# Fitting a minibinder to a nucleotidyl transferase domain

How can a small protein cover a surface that mixes hydrocarbon with charge? Nonpolar side chains benefit from burial, while charged ones resist losing their water. This is the problem posed by a site on a nucleotidyl transferase domain-containing protein from the FCB group of bacteria.

Target sequence: MDAVILAAGAGTRLRPLTAQCPKCLVAIGATGTLLDHQIHSLAEAGVTRVCLVVGYLEHMVREHCGDGSRYGLDVTYVNNERWESTNSIYSLYLTLGDWGRQGTFLCNCDILCDARLPHRMTQMGGSCIAADTQRPRLAGEMNIRLDSEERVEAISKQLDPLTTQAVSAQIILLKPSDGDLVREEVERMVANDTLDTFPTAAYGPLVEQRRLSIADVTDLPWAEIDSVEEYDQACQTCAPLLERSRPV

Starting binder, 69 residues: MEINYYQEEYKDKNGKLYLFFFFPYDVSEEEAKEAFKELVKELGIDPEKLKVRILKEPGSLLFFATPIN

Co-folded model of the target and the binder:
């Protein structure tokens, strides 16, 4: 099992926390950085190789993570030299040749989560996106509408929240054949100069074919950290819960 | 007295104040704590009325502080 972590951006919305380091290396909790927590959670779920897409202050990320031996897995790097003028869809594009044969997690660097979250996703038997069914669905969030068989019917920041059932935790597990569909769509988008969007735009073929389910992670600690307020909240709630449940 | 540091203030939309002080690692933690107290006093803030988290980043020691209530 492999993972891709998109960590190339400057993290401007998390300033001033990112004044001296890239977003993924912002320290949180008693033990490590956002990236450390993510990689540890993926490793505990059975991931053996992580591909980091780096850009802004990439030398700091390489120095910190090394070859991944500190996490008990292999870390490799892809440099998005266009990080300043492109969005995360282009970072994802740079990794299309590196996805795993047993499945691949696609992750942003700003999600803090319990190891049971990716582990549960591996138990689903197909491609899935982690989702929370109890959080309020608000306009402008990455909301999810499900069909009557609980497959993803739509996922977008533009859905009417009243028609939706879940909020995306923004971690997806792709089985190999579904990965091929997403890879082809990313290639098409880049070929059409669609470089200013997020990876969720490339999941369309899976959604149209009803090949994407949710993994309900409502009962697990997780947080998106994209503002000082979210960081402060995670320091008080999510990070302590993860550290209490982590093996010593 | 010539301690290198970087500081910023952040106010959220509800007016809550957050203080950030970054000290390079050639400043000891003890020196950073003392400097922090003096710097917040210069802002007109009582250091004893702040909840402070000291966090080790790859390159600096971060003092992340918010008012107690």
């Amino acid at each position: 099992m492999d993972a891709v972590i998109l960590a190339a951006g400057a993290g401007t919305r998390l300033r001033p926390l990112t004044a001296q380091c890239p977003k993924c290396l912002v320290a949180i909790g008693a033990t490590g950085t956002l990236l450390d927590h993510q990689i540890h959670s993926l490793a505990e779920a059975g991931v053996t190789r992580v591909c980091l897409v780096v850009g802004y202050l990439e030398h700091m990320v390489r120095e910190h993570c090394g070859d991944g031996s500190r996490y008990g897995l292999d870390v490799t790097y892809v440099n998005n030299e266009r990080w300043e003028s492109t969005n995360s869809i282009y970072s994802l594009y740079l990794t299309l040749g590196d996805w795993g044969r047993q499945g691949t997690f696609l992750c942003n660097c700003d999600i803090l989560c319990d190891a049971r979250l990716p582990h549960r996703m591996t138990q689903m038997g197909g491609s899935c996106i982690a989702a929370d069914t109890q959080r309020p669905r608000l306009a402008g969030e990455m909301n999810i509408r499900l069909d009557s068989e609980e497959r993803v019917e739509a996922i977008s920041k533009q859905l009417d929240p009243l028609t939706t059932q879940a909020v995306s935790a923004q971690i997806i597990l792709l089985k190999p054949s579904d990965g091929d569909l997403v890879r082809e769509e990313v290639e098409r988008m880049v070929a059409n100069d669609t470089l200013d969007t997020f990876p969720t735009a490339a999941y369309g073929p899976l959604v149209e074919q009803r090949r994407l389910s949710i993994a309900d992670v409502t009962d697990l600690p997780w947080a998106e950290i994209d503002s000082v307020e979210e960081y402060d909240q995670a320091c008080q709630t999510c990070a302590p819960l993860l550290e209490r449940s982590r093996p010593v | 007295m010539e301690i290198n540091y970087y500081q910023e203030e952040y106010k959220d939309k509800n007016g809550k104040l957050y203080l950030f002080f970054f000290f390079p690692y050639d400043v000891s933690e003890e020196e950073a704590k003392e400097a922090f107290k003096e710097l917040v006093k210069e802002l007109g803030i009582d250091p004893e009325k702040l909840k402070v988290r000291i966090l080790k980043e790859p390159g600096s020691l971060l003092f992340f502080a918010t008012p107690i209530n």

All structures and binding outcomes here are computer predictions, with no measurement behind them.

The binder initially presents a β-sheet to the target's nonpolar P16, L17 and V228 and its charged R15, E229 and D232, while a loop reaches the target's L25, T33 and H64. Each variant is compared with the baseline, the best design so far.

## L50F

If L50F were made, binding would probably be severely compromised. The binder's L50, in strand 3, has no stable contact with the target, and the variant cannot be placed reliably. The bulkier ring may disturb the binder's own packing.

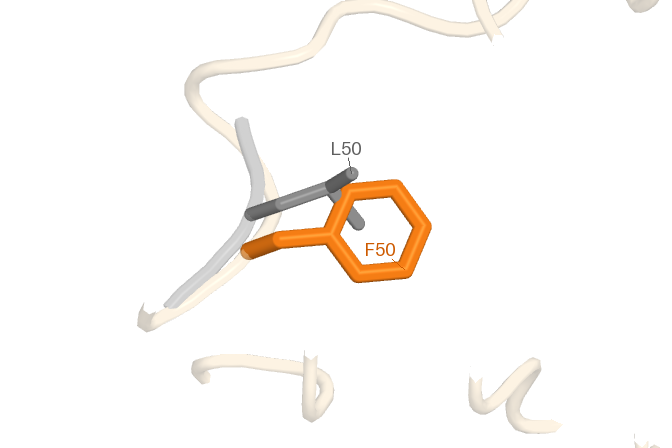
L50F overlaid on the earlier pose, with no target residue in range; close-ups show old side chains in gray, new ones in orange and target residues in blue. Only one of the repeated predictions is pictured each time, with dashes for its possible hydrogen bonds; a bond that most other predictions lack is treated as absent in the text.

## E8V, K13F and P58I

With E8V, K13F and P58I in place, the binder is predicted to bind far more loosely. In the baseline, E8 in strand 1 pairs with the target's R15, loop residue K13 grazes E229, and P58 rests against L25, T33 and H64. The variant has no dependable pose, and the three replacements cannot be judged separately.

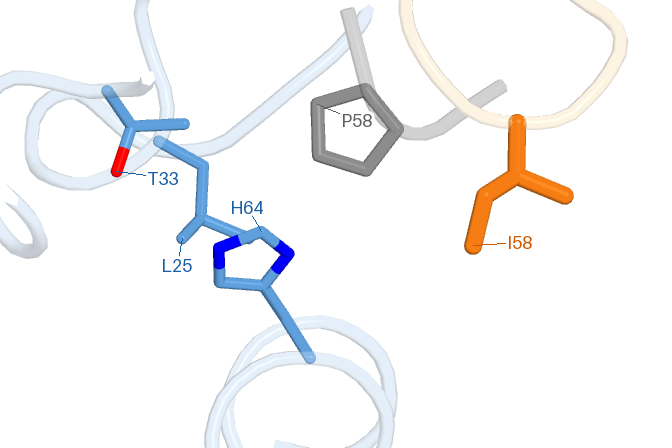
P58I overlaid on the earlier pose, beside the target's L25, T33 and H64.

## Y18L, F20L and L55M

The predicted outcome for Y18L, F20L and L55M is a large loss. In strand 2, the binder's Y18 covers the target's V228 and D232, and F20 covers P16, L17 and V228; L55 in strand 3 only skims the target. No reliable complex emerges. Leucines may cover too little of the surface the rings occupied, though L55M could also contribute.

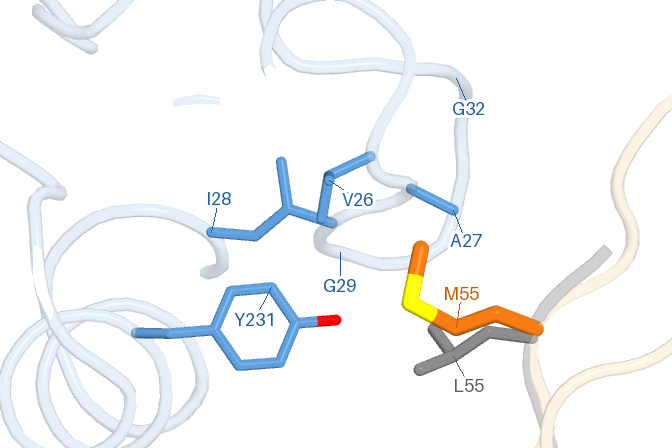
L55M overlaid on the earlier pose, near the target's V26, A27, I28, G29 and Y231.

## E8V

If E8V alone were made, binding would probably weaken. Valine still touches the target's P16 but cannot form glutamate's salt bridge to R15. The binder's Y10 also leaves P16, and its F22 leaves A19 and Q20, suggesting a shift beyond the replaced residue.

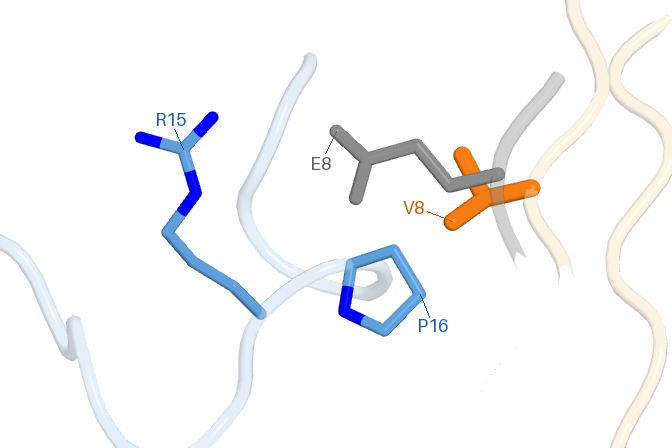
E8V beside the target's R15 and P16.

## Y10F, Y18W and F20H

Once Y10F, Y18W and F20H are introduced, predicted binding becomes much looser. Y10F removes the hydroxyl from a strand 1 residue that hydrogen-bonds to the target's E229. Y18W enlarges the ring over V228, and F20H brings polarity to P16 and L17. Any of these could explain why the binding position becomes uncertain.

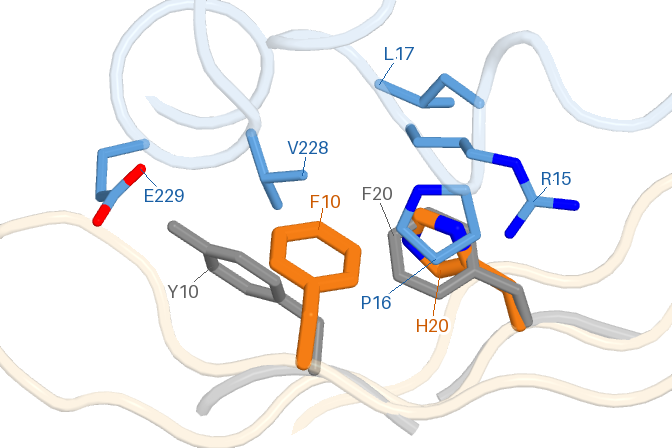
Y10F and F20H overlaid on the earlier pose, with the target's R15, P16, L17, V228 and E229.

## E8D

For E8D, the computed outcome is a gain, making this the new baseline. Like valine, aspartate keeps the target's P16 and loses the R15 salt bridge, so that loss alone cannot explain E8V. Y10 again leaves P16, and F22 leaves A19. However, the binder's L55 now meets the target's I28, and its E57 hydrogen-bonds to the A27 backbone. A short acid may allow better seating while keeping negative charge near R15.

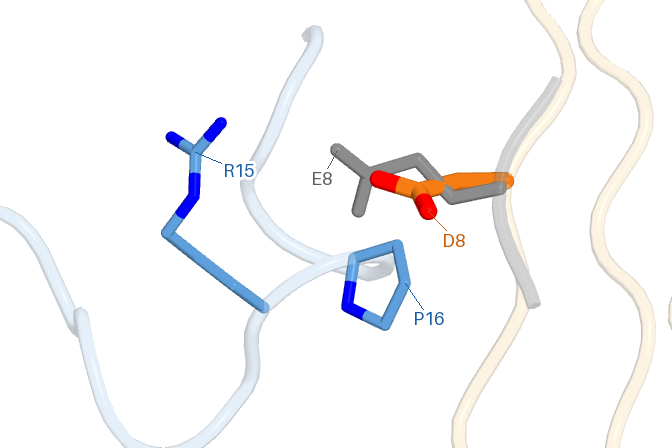
E8D beside the target's R15 and P16.

## P58F

Making P58F would probably impair binding. The binder's loop proline fits against the target's L25, T33 and H64, whereas phenylalanine reaches M60 and E63 instead. The new contacts apparently fail to repay the loss of proline's compact fit or backbone rigidity.

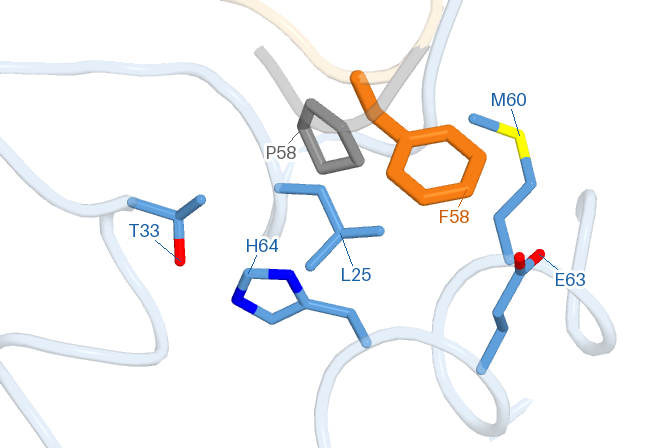
P58F among the target's L25, T33, M60, E63 and H64.

## G59F

With G59F, the binder is expected to bind more tightly, and the replacement joins the baseline. Glycine has no lasting target contact, while phenylalanine lies against the target's M60 and E63. Elsewhere, the binder's R53 gains Q236 and its F22 loses Q20. The ring reaches the same pair as in P58F but leaves the proline in place, which plausibly explains the difference.

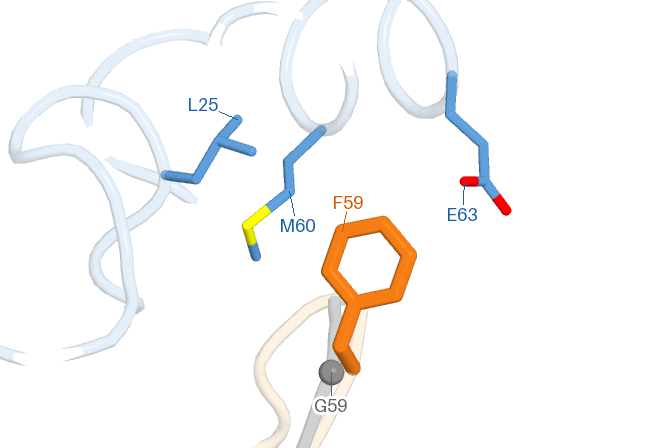
G59F near the target's L25, M60 and E63.

## P58D

The modelled result for P58D is a loss. Aspartate hydrogen-bonds to the target's H64 but gives up L25 and T33. The binder's E57 loses A27, and its R53 trades Q236 for a salt bridge to D232. As with P58F, new interactions seem a poor substitute for proline's fit.

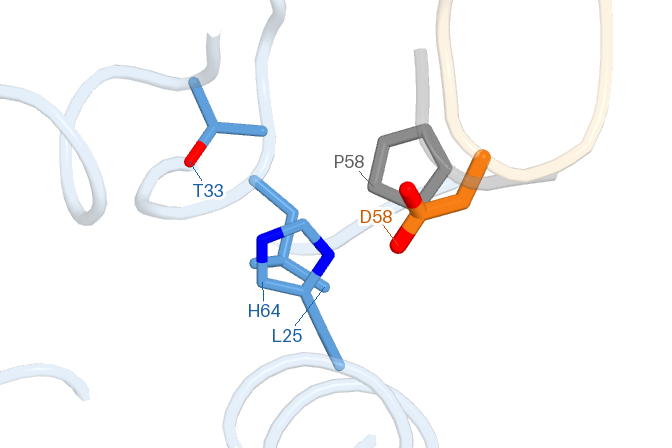
P58D beside the target's L25, T33 and H64.

## D12E, Y18F and K56E

If D12E, Y18F and K56E were made, binding would probably suffer. Binder position 12 still holds negative charge near the target's E229, position 18 still covers V228 and D232, and position 56 still brushes A27. E57 loses its hydrogen bond to A27, but these small differences do not identify a cause.

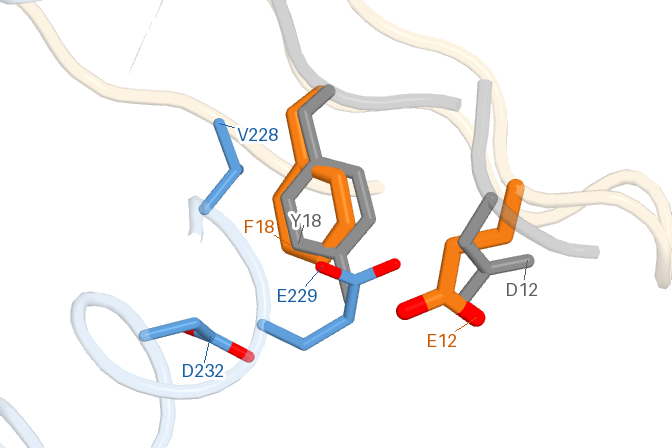
Y18F and D12E with the target's V228, E229 and D232.

## F22W, E29P and R53L

Once F22W, E29P and R53L are in place, predicted binding tightens, and all three enter the baseline. In strand 2, tryptophan settles against the target's P16 and L17, which F22 only grazes. In strand 3, leucine keeps arginine's contact with C235 and drops Q236. Position 29, in the binder's helix, makes no steady target contact either way.

Better nonpolar burial is a plausible reason, but no single replacement can be credited. E57 loses its hydrogen bond here too, so that bond appears dispensable.

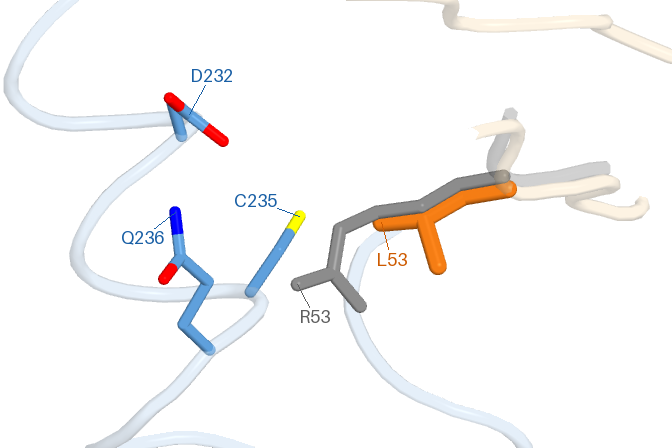
R53L near the target's D232, C235 and Q236.

## L55P

For L55P, the prediction is a large loss. Leucine touches the target's A27 and I28, while proline keeps only A27. The binder's K51 gains Q236, but its P58 loses L25 and its F59 loses E63. Proline lacks a backbone NH and may distort strand 3, displacing the loop that follows.

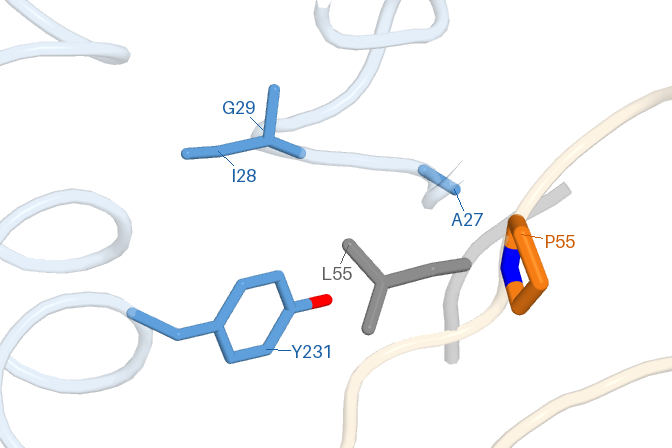
L55P near the target's A27, I28, G29 and Y231.

## F36A

Making F36A would probably damage binding badly. F36 sits in the binder's helix without a lasting target contact, yet the variant has no trustworthy bound position. Removing the ring may hollow out the core supporting the sheet.

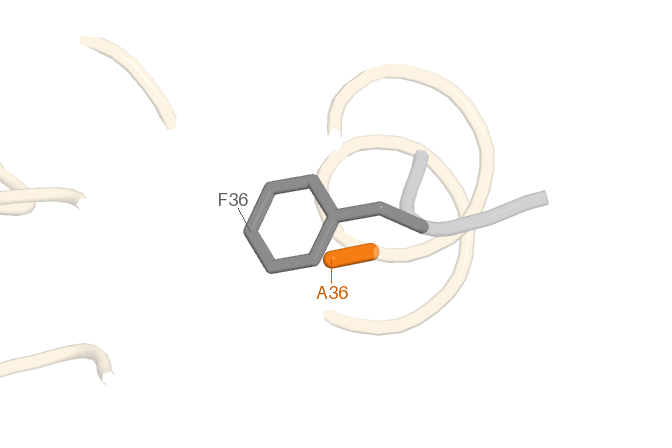
F36A overlaid on the earlier pose, with no target residue in range.

## K56Q

With K56Q, the binder is predicted to bind much as before, and the baseline stands. Both side chains in strand 3 merely brush the target's A27, so the positive charge seems to matter little.

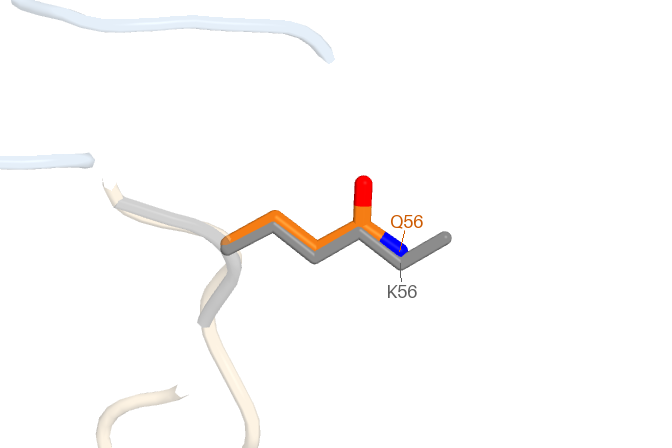
K56Q, with no target residue close enough to draw.

## P67Q

The computed outcome for P67Q is a wash, and it is not carried forward. Neither residue at this strand 4 position engages the target steadily, consistent with a tolerant site.

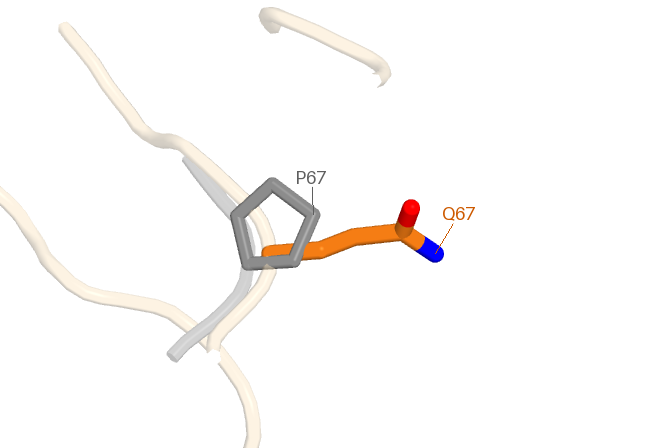
P67Q, with no target residue in range.

## The resulting design

The best design carries E8D, F22W, E29P, R53L and G59F. It is predicted to bind far better than the start, with a confidently modelled interface.

Final sequence: MEINYYQDEYKDKNGKLYLFFWFPYDVSPEEAKEAFKELVKELGIDPEKLKVLILKEPFSLLFFATPIN

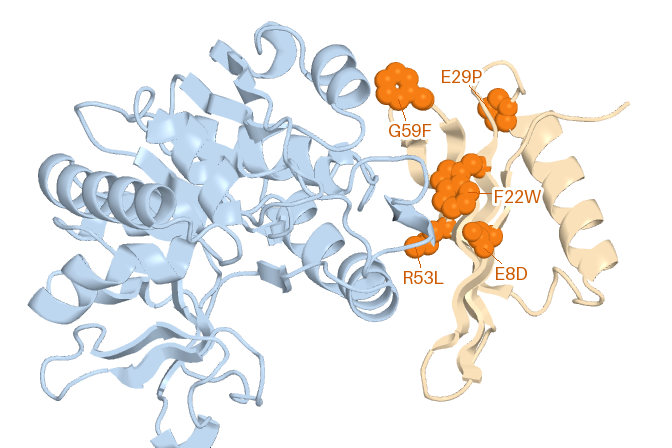
The final complex, with the target pale blue, the binder pale orange and the replaced side chains as orange spheres.

## What this target wants

The predictions favor an aromatic sheet face. The binder's Y10, Y18, F20 and W22 together cover the target's P16, L17 and V228, while its F64 lies on Y231 and D232. Changes to these rings were tried only in combination, so their individual requirements remain uncertain. Polar partners accompany them: the binder's Y10 hydrogen-bonds to the target's E229, and its K16 pairs with D232. At position 8, aspartate is favored over glutamate or valine.

Further along, the best design sets nonpolar L53 against the target's C235 and L55 against A27 and I28. Its loop favors compact P58 against L25, T33 and H64, followed by aromatic F59 against M60 and E63.

The predictions argue against replacing P58, putting proline at 55, or changing several sheet aromatics at once. They also discourage shrinking F36 or enlarging L50, which probably support the fold that presents the interface.